The target is an MmyB-like transcription regulator ligand binding domain-containing protein.

Target sequence: MSDDERAYAFALSGYGVPLESPDESVTDGLRQLVEAMQPIPAYVRNTRFDILAWNPAIAELFVDYSQLAPHERNTLRLMFLYPPYRTLILNWEEMTRGLLAGFRAAMAQAPDKAPFLALVEDIAAHSEEFRQS

Starting nanobody, numbered sequentially: QVQLQESGGGLVQAGGSLRLSCAASGSSGTFNVMGWYRQAPGKQREFVAISANKLIRYAGSVKGRFTISRDNAKNTVYLQMNSLEPEDTAVYYCNVYRGTREYWGQGTQVTVSA

Predicted starting complex, target first:
């Protein structure tokens, strides 16, 4: 399974375009690409799994990201703090393990770990399950 | 403020059918996820059905008998319950999400007699 297929499966039916670092901003060209993919669900995320841009098709699947505060627009956070993901994602446990492994690997390679640690602290404050994982 | 009102419950004989409705009032915006839960006396509330636009899931005990549907123009979710059994007797609650914000209805009683 290609890296693109794994990212797609992780976001279910959406197409996740990964940025290389949490500091990387979304270009106008990348925003136009995601919009042009409609009606195929698509979004852009960084290595911390922040959701930075999206098209209407992905926003209509589980949650409308525009209704979330910026700090809530994060796939790892949604997996642990948004109960419908647990019910709707059939392989939630397997996907969550993969997400955590990817997150830890990205944090290990990051020159500035503070954004990763802040996310860990935020989720841990609200989820017993996350604290034990 | 969002308020949910369930209706359509009642008394029915085993093998019968009921259709539950849950209408949102005071709402502004779209509910991407809508679902149904139930609670029998002395038991924990349990999942029945959930709808997220294109994705639908059912509890195993109701699969094939119950159908969830929605009318987004009316902000209403439905549960069609066929082939009802006495074990389906419970208070049925609708549950919806706007963003990550959770809302619950007040519940409607369904009673299935033998």
């Amino acid at each position: 399974m290609s890296d693109d297929e794994r990212a797609y499966a992780f976001a279910l039916s959406g197409y996740g375009v990964p940025l290389e670092s949490p500091d990387e901003s979304v270009t106008d060209g990348l925003r136009q690409l995601v919009e042009a993919m409609q009606p195929i669900p698509a979004y852009v995320r960084n290595t911390r799994f922040d959701i930075l841009a999206w098209n209407p098709a992905i926003a209509e699947l589980f949650v409308d990201y525009s209704q979330l505060a910026p700090h809530e627009r994060n796939t790892l956070r949604l997996m642990f703090l948004y109960p419908p993901y647990r019910t709707l994602i059939l392989n939630w446990e397997e996907m969550t393990r993969g997400l955590l492994a990817g997150f830890r690997a990205a944090m290990a390679q990051a020159p500035d770990k503070a954004p990763f640690l802040a996310l860990v602290e935020d989720i841990a404050a609200h989820s017993e399950e996350f604290r034990q994982s | 403020q969002v308020q949910l009102q369930e209706s359509g419950g009642g008394l029915v004989q085993a093998g019968g059918s009921l259709r539950l409705s849950c209408a949102a009032s005071g709402s502004s915006g779209t509910f991407n996820v809508m679902g149904w839960y139930r609670q029998a006396p002395g038991k924990q509330r349990e999942f029945v059905a959930i709808s997220a636009n294109k994705l639908i899931r059912y509890a195993g005990s109701v699969k094939g008998r119950f159908t969830i549907s929605r009318d987004n123009a009316k902000n209403t979710v439905y549960l069609q319950m066929n082939s009802l059994e006495p074990e389906d007797t419970a208070v049925y609650y609708c549950n919806v999400y706007r963003g990550t914000r959770e809302y619950w209805g007040q519940g409607t009683q369904v009673t299935v007699s033998a």

All structures and binding outcomes here are computed predictions, with no experiments behind them.

## Variant 1: Arg57Met

The binder's Arg57, in CDR2, rests against target Leu90. Following Arg57Met, the complex shows severely impaired predicted binding. No reliable binding mode emerges. Methionine keeps a long side chain, so the missing polar tip may be the problem.

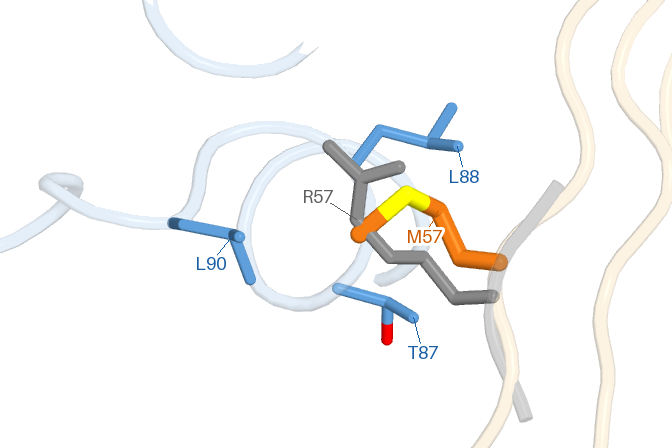
Arg57Met near target Thr87, Leu88 and Leu90, with the old side chain gray, the new one orange and target residues blue. Each close-up shows one of several predicted models, with close polar atoms joined by dashes; some don't hold up in repeat predictions, and the text doesn't count them.

## Variant 2: Asn32Tyr

Asn32, in CDR1, touches target Val63. Against the baseline, the computed outcome for Asn32Tyr is strongly negative. The nanobody has no dependable placement, perhaps because the ring crowds the target loop.

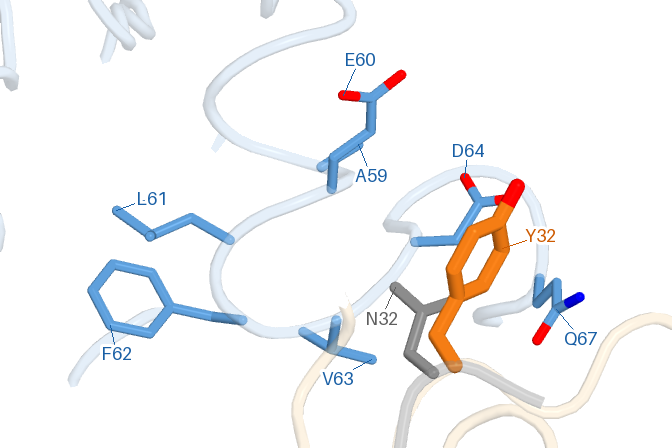
Asn32Tyr beside target residues Ala59 to Asp64 and Gln67.

## Variant 3: Asn32Tyr, Val33Ile, Leu55Asp

Binder Asn32 and Val33 (CDR1) and Leu55 (CDR2) contact target Val63, Pro84 and Phe62, respectively. This variant is a drop, predicted to bind far worse. Its pose is uncertain, and since Asn32Tyr alone does the same, we learn little about the other two mutations.

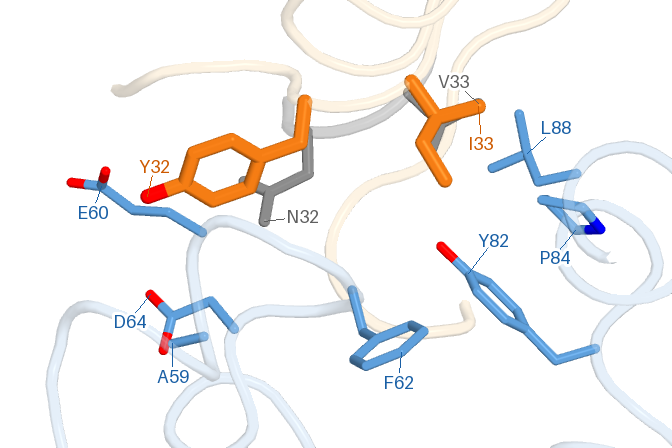
Asn32Tyr and Val33Ile with target Phe62, Asp64, Tyr82 and Pro84.

## Variant 4: Arg98Lys, Gly99Arg, Thr100Ala

In CDR3, Arg98 grazes target Gln67, Gly99 hydrogen-bonds to it through its backbone, and Thr100 touches target Leu68 and Tyr82. Following these mutations, predicted binding is weaker.

Lys98 has no steady partner, Arg99 merely brushes target Gln67 and Glu72, and Ala100 keeps only Tyr82. New CDR1 and CDR2 contacts apparently cannot offset the looser CDR3.

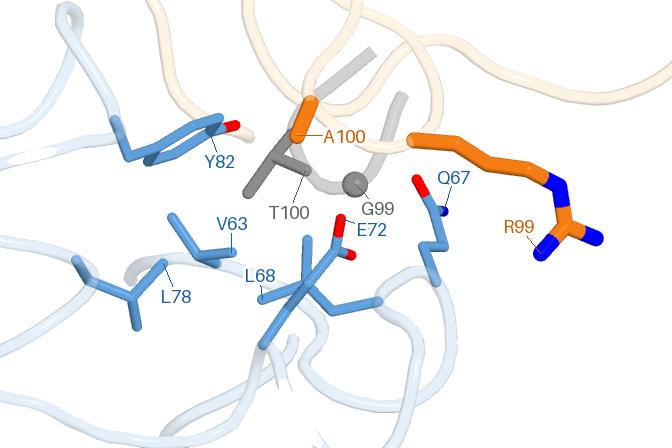
Thr100Ala and Gly99Arg near target Gln67, Leu68, Glu72 and Tyr82.

## Variant 5: Tyr97Leu

Tyr97, in CDR3, lies against target Tyr82 and Pro84. The computed result is strongly negative relative to the baseline, with no convincing pose. Aromatic faces pair well with proline and tyrosine rings, and leucine probably cannot supply that flat surface.

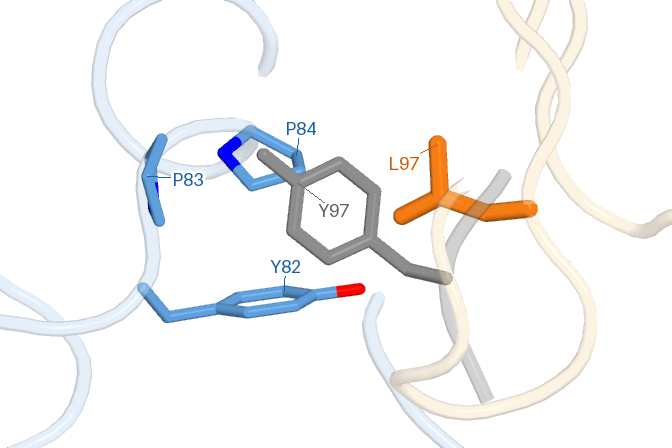
Tyr97Leu beside target Tyr82, Pro83 and Pro84.

## Variant 6: Thr100Phe

The binder's small Thr100 reaches target Leu68 and Tyr82. The Thr100Phe variant is a keeper, predicted to bind better, and becomes the baseline.

Phe100 retains both contacts and adds target Glu72, Leu78 and Leu81, so it likely fills a mostly hydrophobic pocket that threonine leaves partly empty. Binder Asn32 gains hydrogen bonds to target Gln67, while binder Gly99 loses its bond to Gln67 and Asn53 its bond to target Glu60.

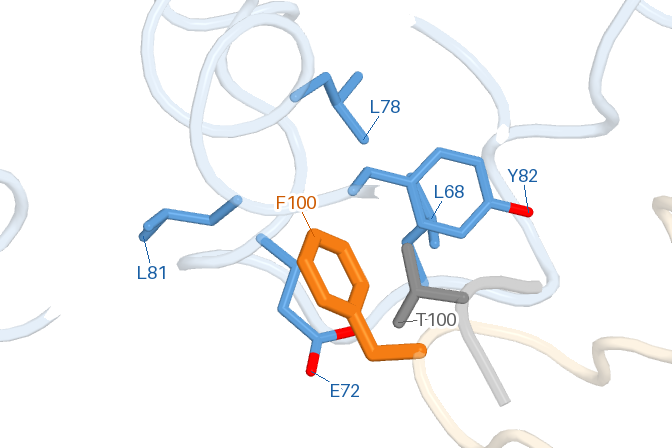
Thr100Phe among target Leu68, Glu72, Leu78, Leu81 and Tyr82.

## Variant 7: Ile50Gln, Leu55Lys, Tyr97Phe

Ile50, in CDR2, covers target Pro84, Thr87 and Leu88. Binder Leu55 now touches target Asp4, Glu5, Phe62 and Leu88, and binder Tyr97 spans target Tyr82 to Pro84. Following these mutations, modelled binding deteriorates sharply.

No trustworthy pose remains. Putting glutamine and lysine against largely nonpolar surface could be responsible, though neither is isolated.

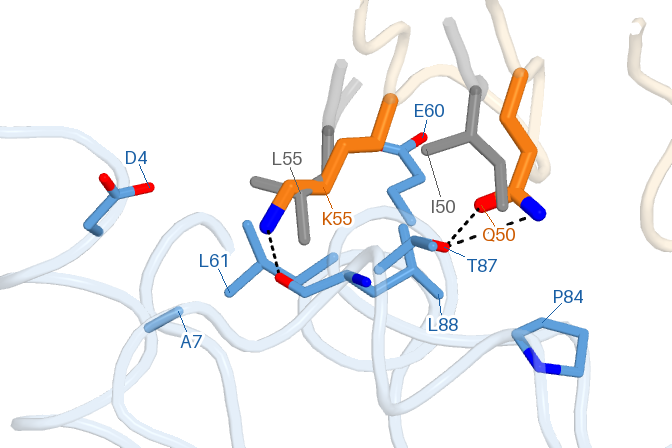
Leu55Lys and Ile50Gln near target Asp4, Leu61, Pro84, Thr87 and Leu88.

## Variant 8: Leu55Gly, Arg57Trp, Phe100Leu

Binder Leu55 and Phe100 make the contacts just described. Binder Arg57 now forms a salt bridge with target Glu5, bonds to the Thr87 backbone and touches Leu88 and Leu90. Compared with the baseline, the computed outcome is much worse.

The complex cannot be placed reliably. Losing a side chain, a polar tip or an aromatic ring could each contribute.

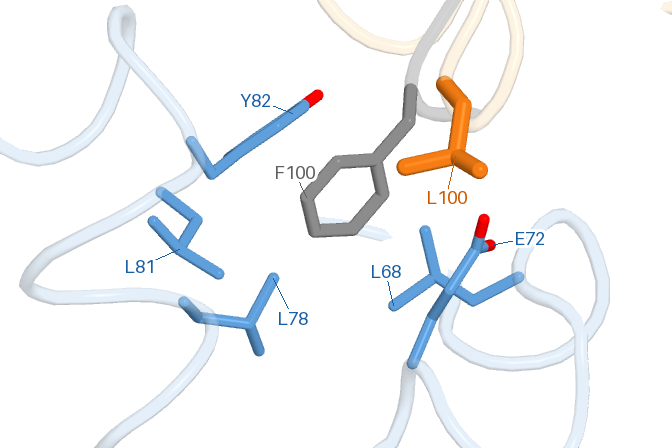
Phe100Leu, overlaid on the earlier design's pose, among target Leu68, Leu78, Leu81 and Tyr82.

## Variant 9: Thr30Ser, Phe100Tyr, Arg101Thr

Thr30, in CDR1, hydrogen-bonds to target Gln67 through backbone and side chain. Binder Phe100 occupies its pocket, and neighbouring Arg101 has no steady partner. This variant offers no predicted gain or loss, so the baseline stays.

Ser30 preserves both bonds, and Thr101 remains unengaged. Tyr100 keeps the ring's contacts and adds a hydrogen bond to target Arg77, with no evident net benefit.

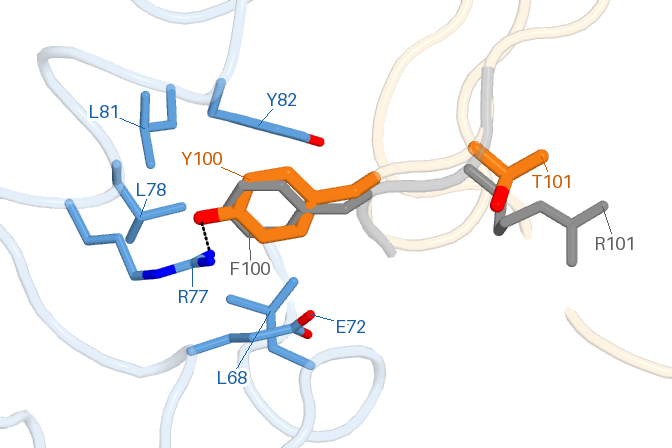
Phe100Tyr and Arg101Thr with target Leu68, Arg77, Leu78 and Tyr82.

## Variant 10: Arg57Gln

Binder Arg57 links target Glu5 with Thr87, Leu88 and Leu90. Following Arg57Gln, predicted binding is essentially unchanged, and arginine stays.

Gln57 hydrogen-bonds to target Glu5 and the Leu88 backbone while still touching both leucines. Considering the earlier methionine result, length plus hydrogen bonding seems to matter more than charge.

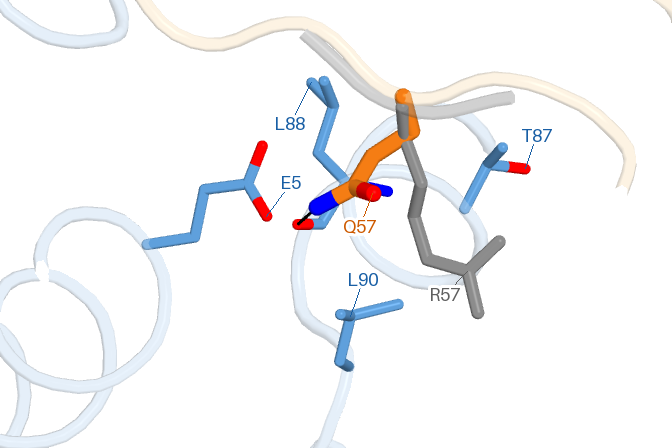
Arg57Gln with target Glu5, Thr87, Leu88 and Leu90.

## Variant 11: Thr30Ala, Arg57Ser, Phe100Met

Binder Thr30 holds target Gln67, Arg57 reaches from target Glu5 to Leu90, and Phe100 fills the pocket by target Leu78. Against the baseline, the computed outcome is negative.

Ala30 keeps only its backbone bond, Ser57 keeps only the bond to target Thr87, and Met100 no longer reaches target Leu78. All three shed contacts, so the cost may be shared.

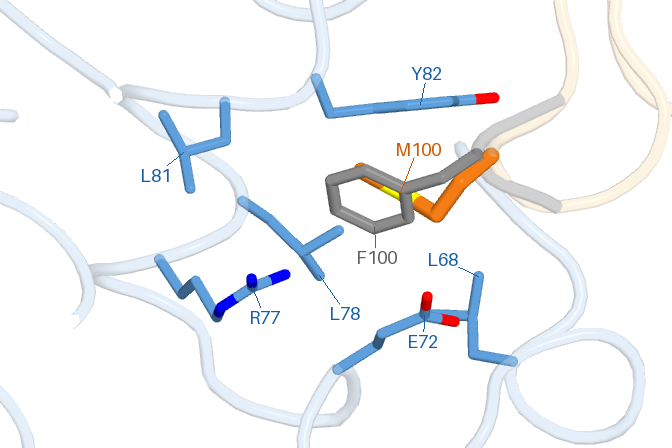
Phe100Met among target Leu68, Leu78, Leu81 and Tyr82.

## Variant 12: Asn32Ser, Ile50Met, Leu55Asn

Binder Asn32 touches target Val63 and bonds to Asp64 and Gln67. Binder Ile50 covers target Pro84, Thr87 and Leu88, while Leu55 lies by target Asp4, Glu5, Phe62 and Leu88. This variant is a keeper with better predicted binding, and is the new baseline.

Ser32 retains the same three partners, as does Met50. Asn55 hydrogen-bonds to the backbones of target Leu61 and Leu88, plausibly tying the two segments together. Binder Asn53 also pairs backbones with target Glu60 in place of Ala59 and Phe62, and Gly99 regains target Gln67. No single mutation can be credited.

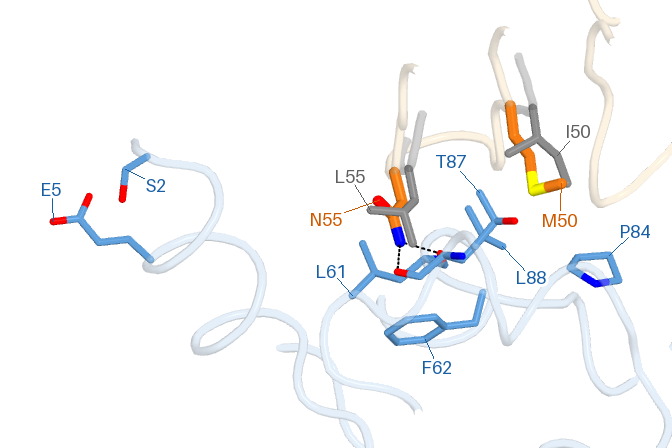
Leu55Asn and Ile50Met with target Leu61, Pro84, Thr87 and Leu88.

## Variant 13: Tyr97Phe

Binder Tyr97 lies across target Tyr82, Pro83 and Pro84. Following Tyr97Phe, modelled binding stays about level, and tyrosine is retained. Phenylalanine makes the same contacts, suggesting that the ring matters and the hydroxyl is dispensable.

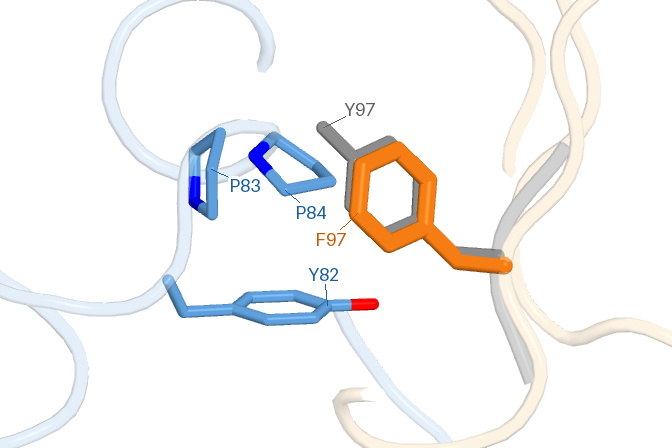
Tyr97Phe against target Tyr82, Pro83 and Pro84.

## Variant 14: Ser32Arg, Val33His, Lys54Ser

Binder Ser32 engages target Val63, Asp64 and Gln67, Val33 touches target Pro84, and Lys54 (CDR2) pairs backbones with target Glu60. The computed outcome is strongly negative relative to the baseline.

Arg32 trades its partners for target Ala59 and a salt bridge to Glu60, and His33 bonds to target Phe62 and Tyr82. However, binder Asn53 and Ser54 lose their backbone pairing with Glu60, and Ala52 leaves target Leu88. The bulkier CDR1 may be dislodging CDR2.

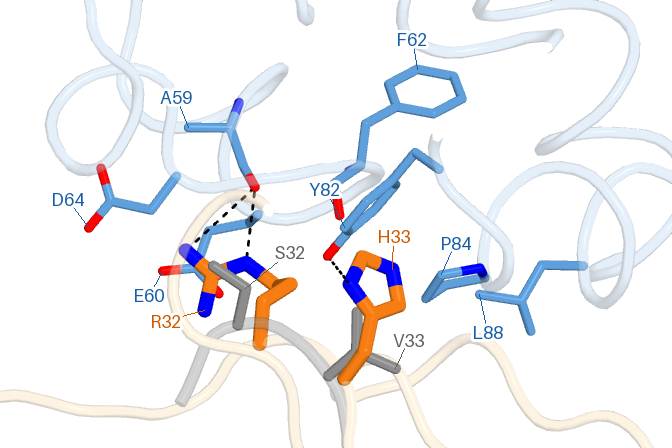
Val33His and Ser32Arg near target Ala59, Glu60, Phe62, Tyr82 and Pro84.

## Variant 15: Val33Ile, Asn55His, Tyr97Lys

Binder Val33 touches target Pro84, Asn55 bridges target Leu61 and Leu88, and Tyr97 covers target Tyr82 to Pro84. This variant is a drop, expected to bind far worse, and has no settled pose. Losing the ring at 97 is a plausible cause, as with leucine, but the other mutations may contribute.

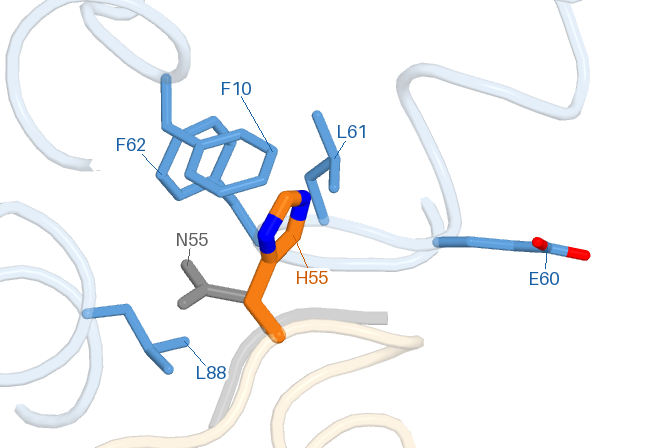
Asn55His, overlaid on the earlier design's pose, near target Leu61, Phe62 and Leu88.

## The final design and what the target wants

Variant 12 is the best overall, carrying Asn32Ser, Ile50Met, Leu55Asn and Thr100Phe. It is predicted to bind far better than the start, with a confidently modelled interface.

Final sequence: QVQLQESGGGLVQAGGSLRLSCAASGSSGTFSVMGWYRQAPGKQREFVAMSANKNIRYAGSVKGRFTISRDNAKNTVYLQMNSLEPEDTAVYYCNVYRGFREYWGQGTQVTVSA

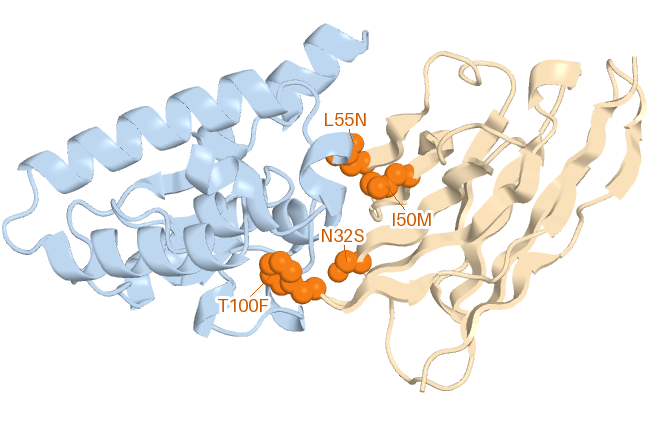
The final complex, with the target pale blue, the binder pale orange and mutated side chains as orange spheres.

The predictions favor two aromatics in CDR3: Tyr or Phe at 97 over target Tyr82 to Pro84, and Phe, or apparently Tyr, at 100 in the pocket lined by target Leu68, Leu78 and Leu81. Binder position 57 suits a long polar side chain, Arg or Gln, beside target Leu88 and Leu90.

With evidence mainly from combined mutations, they also favor Ile or Met at 50 over target Pro84, Thr87 and Leu88, and Asn at 55 bonding to the target backbone. Small residues at 30, 32 and 99 hydrogen-bond to target Gln67, while the backbone of binder 53 and 54 pairs with target Glu60.

The models argue against bulk at 32, a nonaromatic residue at 97, a small side chain at 100 and a purely hydrophobic one at 57. A new salt bridge is unlikely to pay if it comes at the expense of the CDR2 backbone pairing.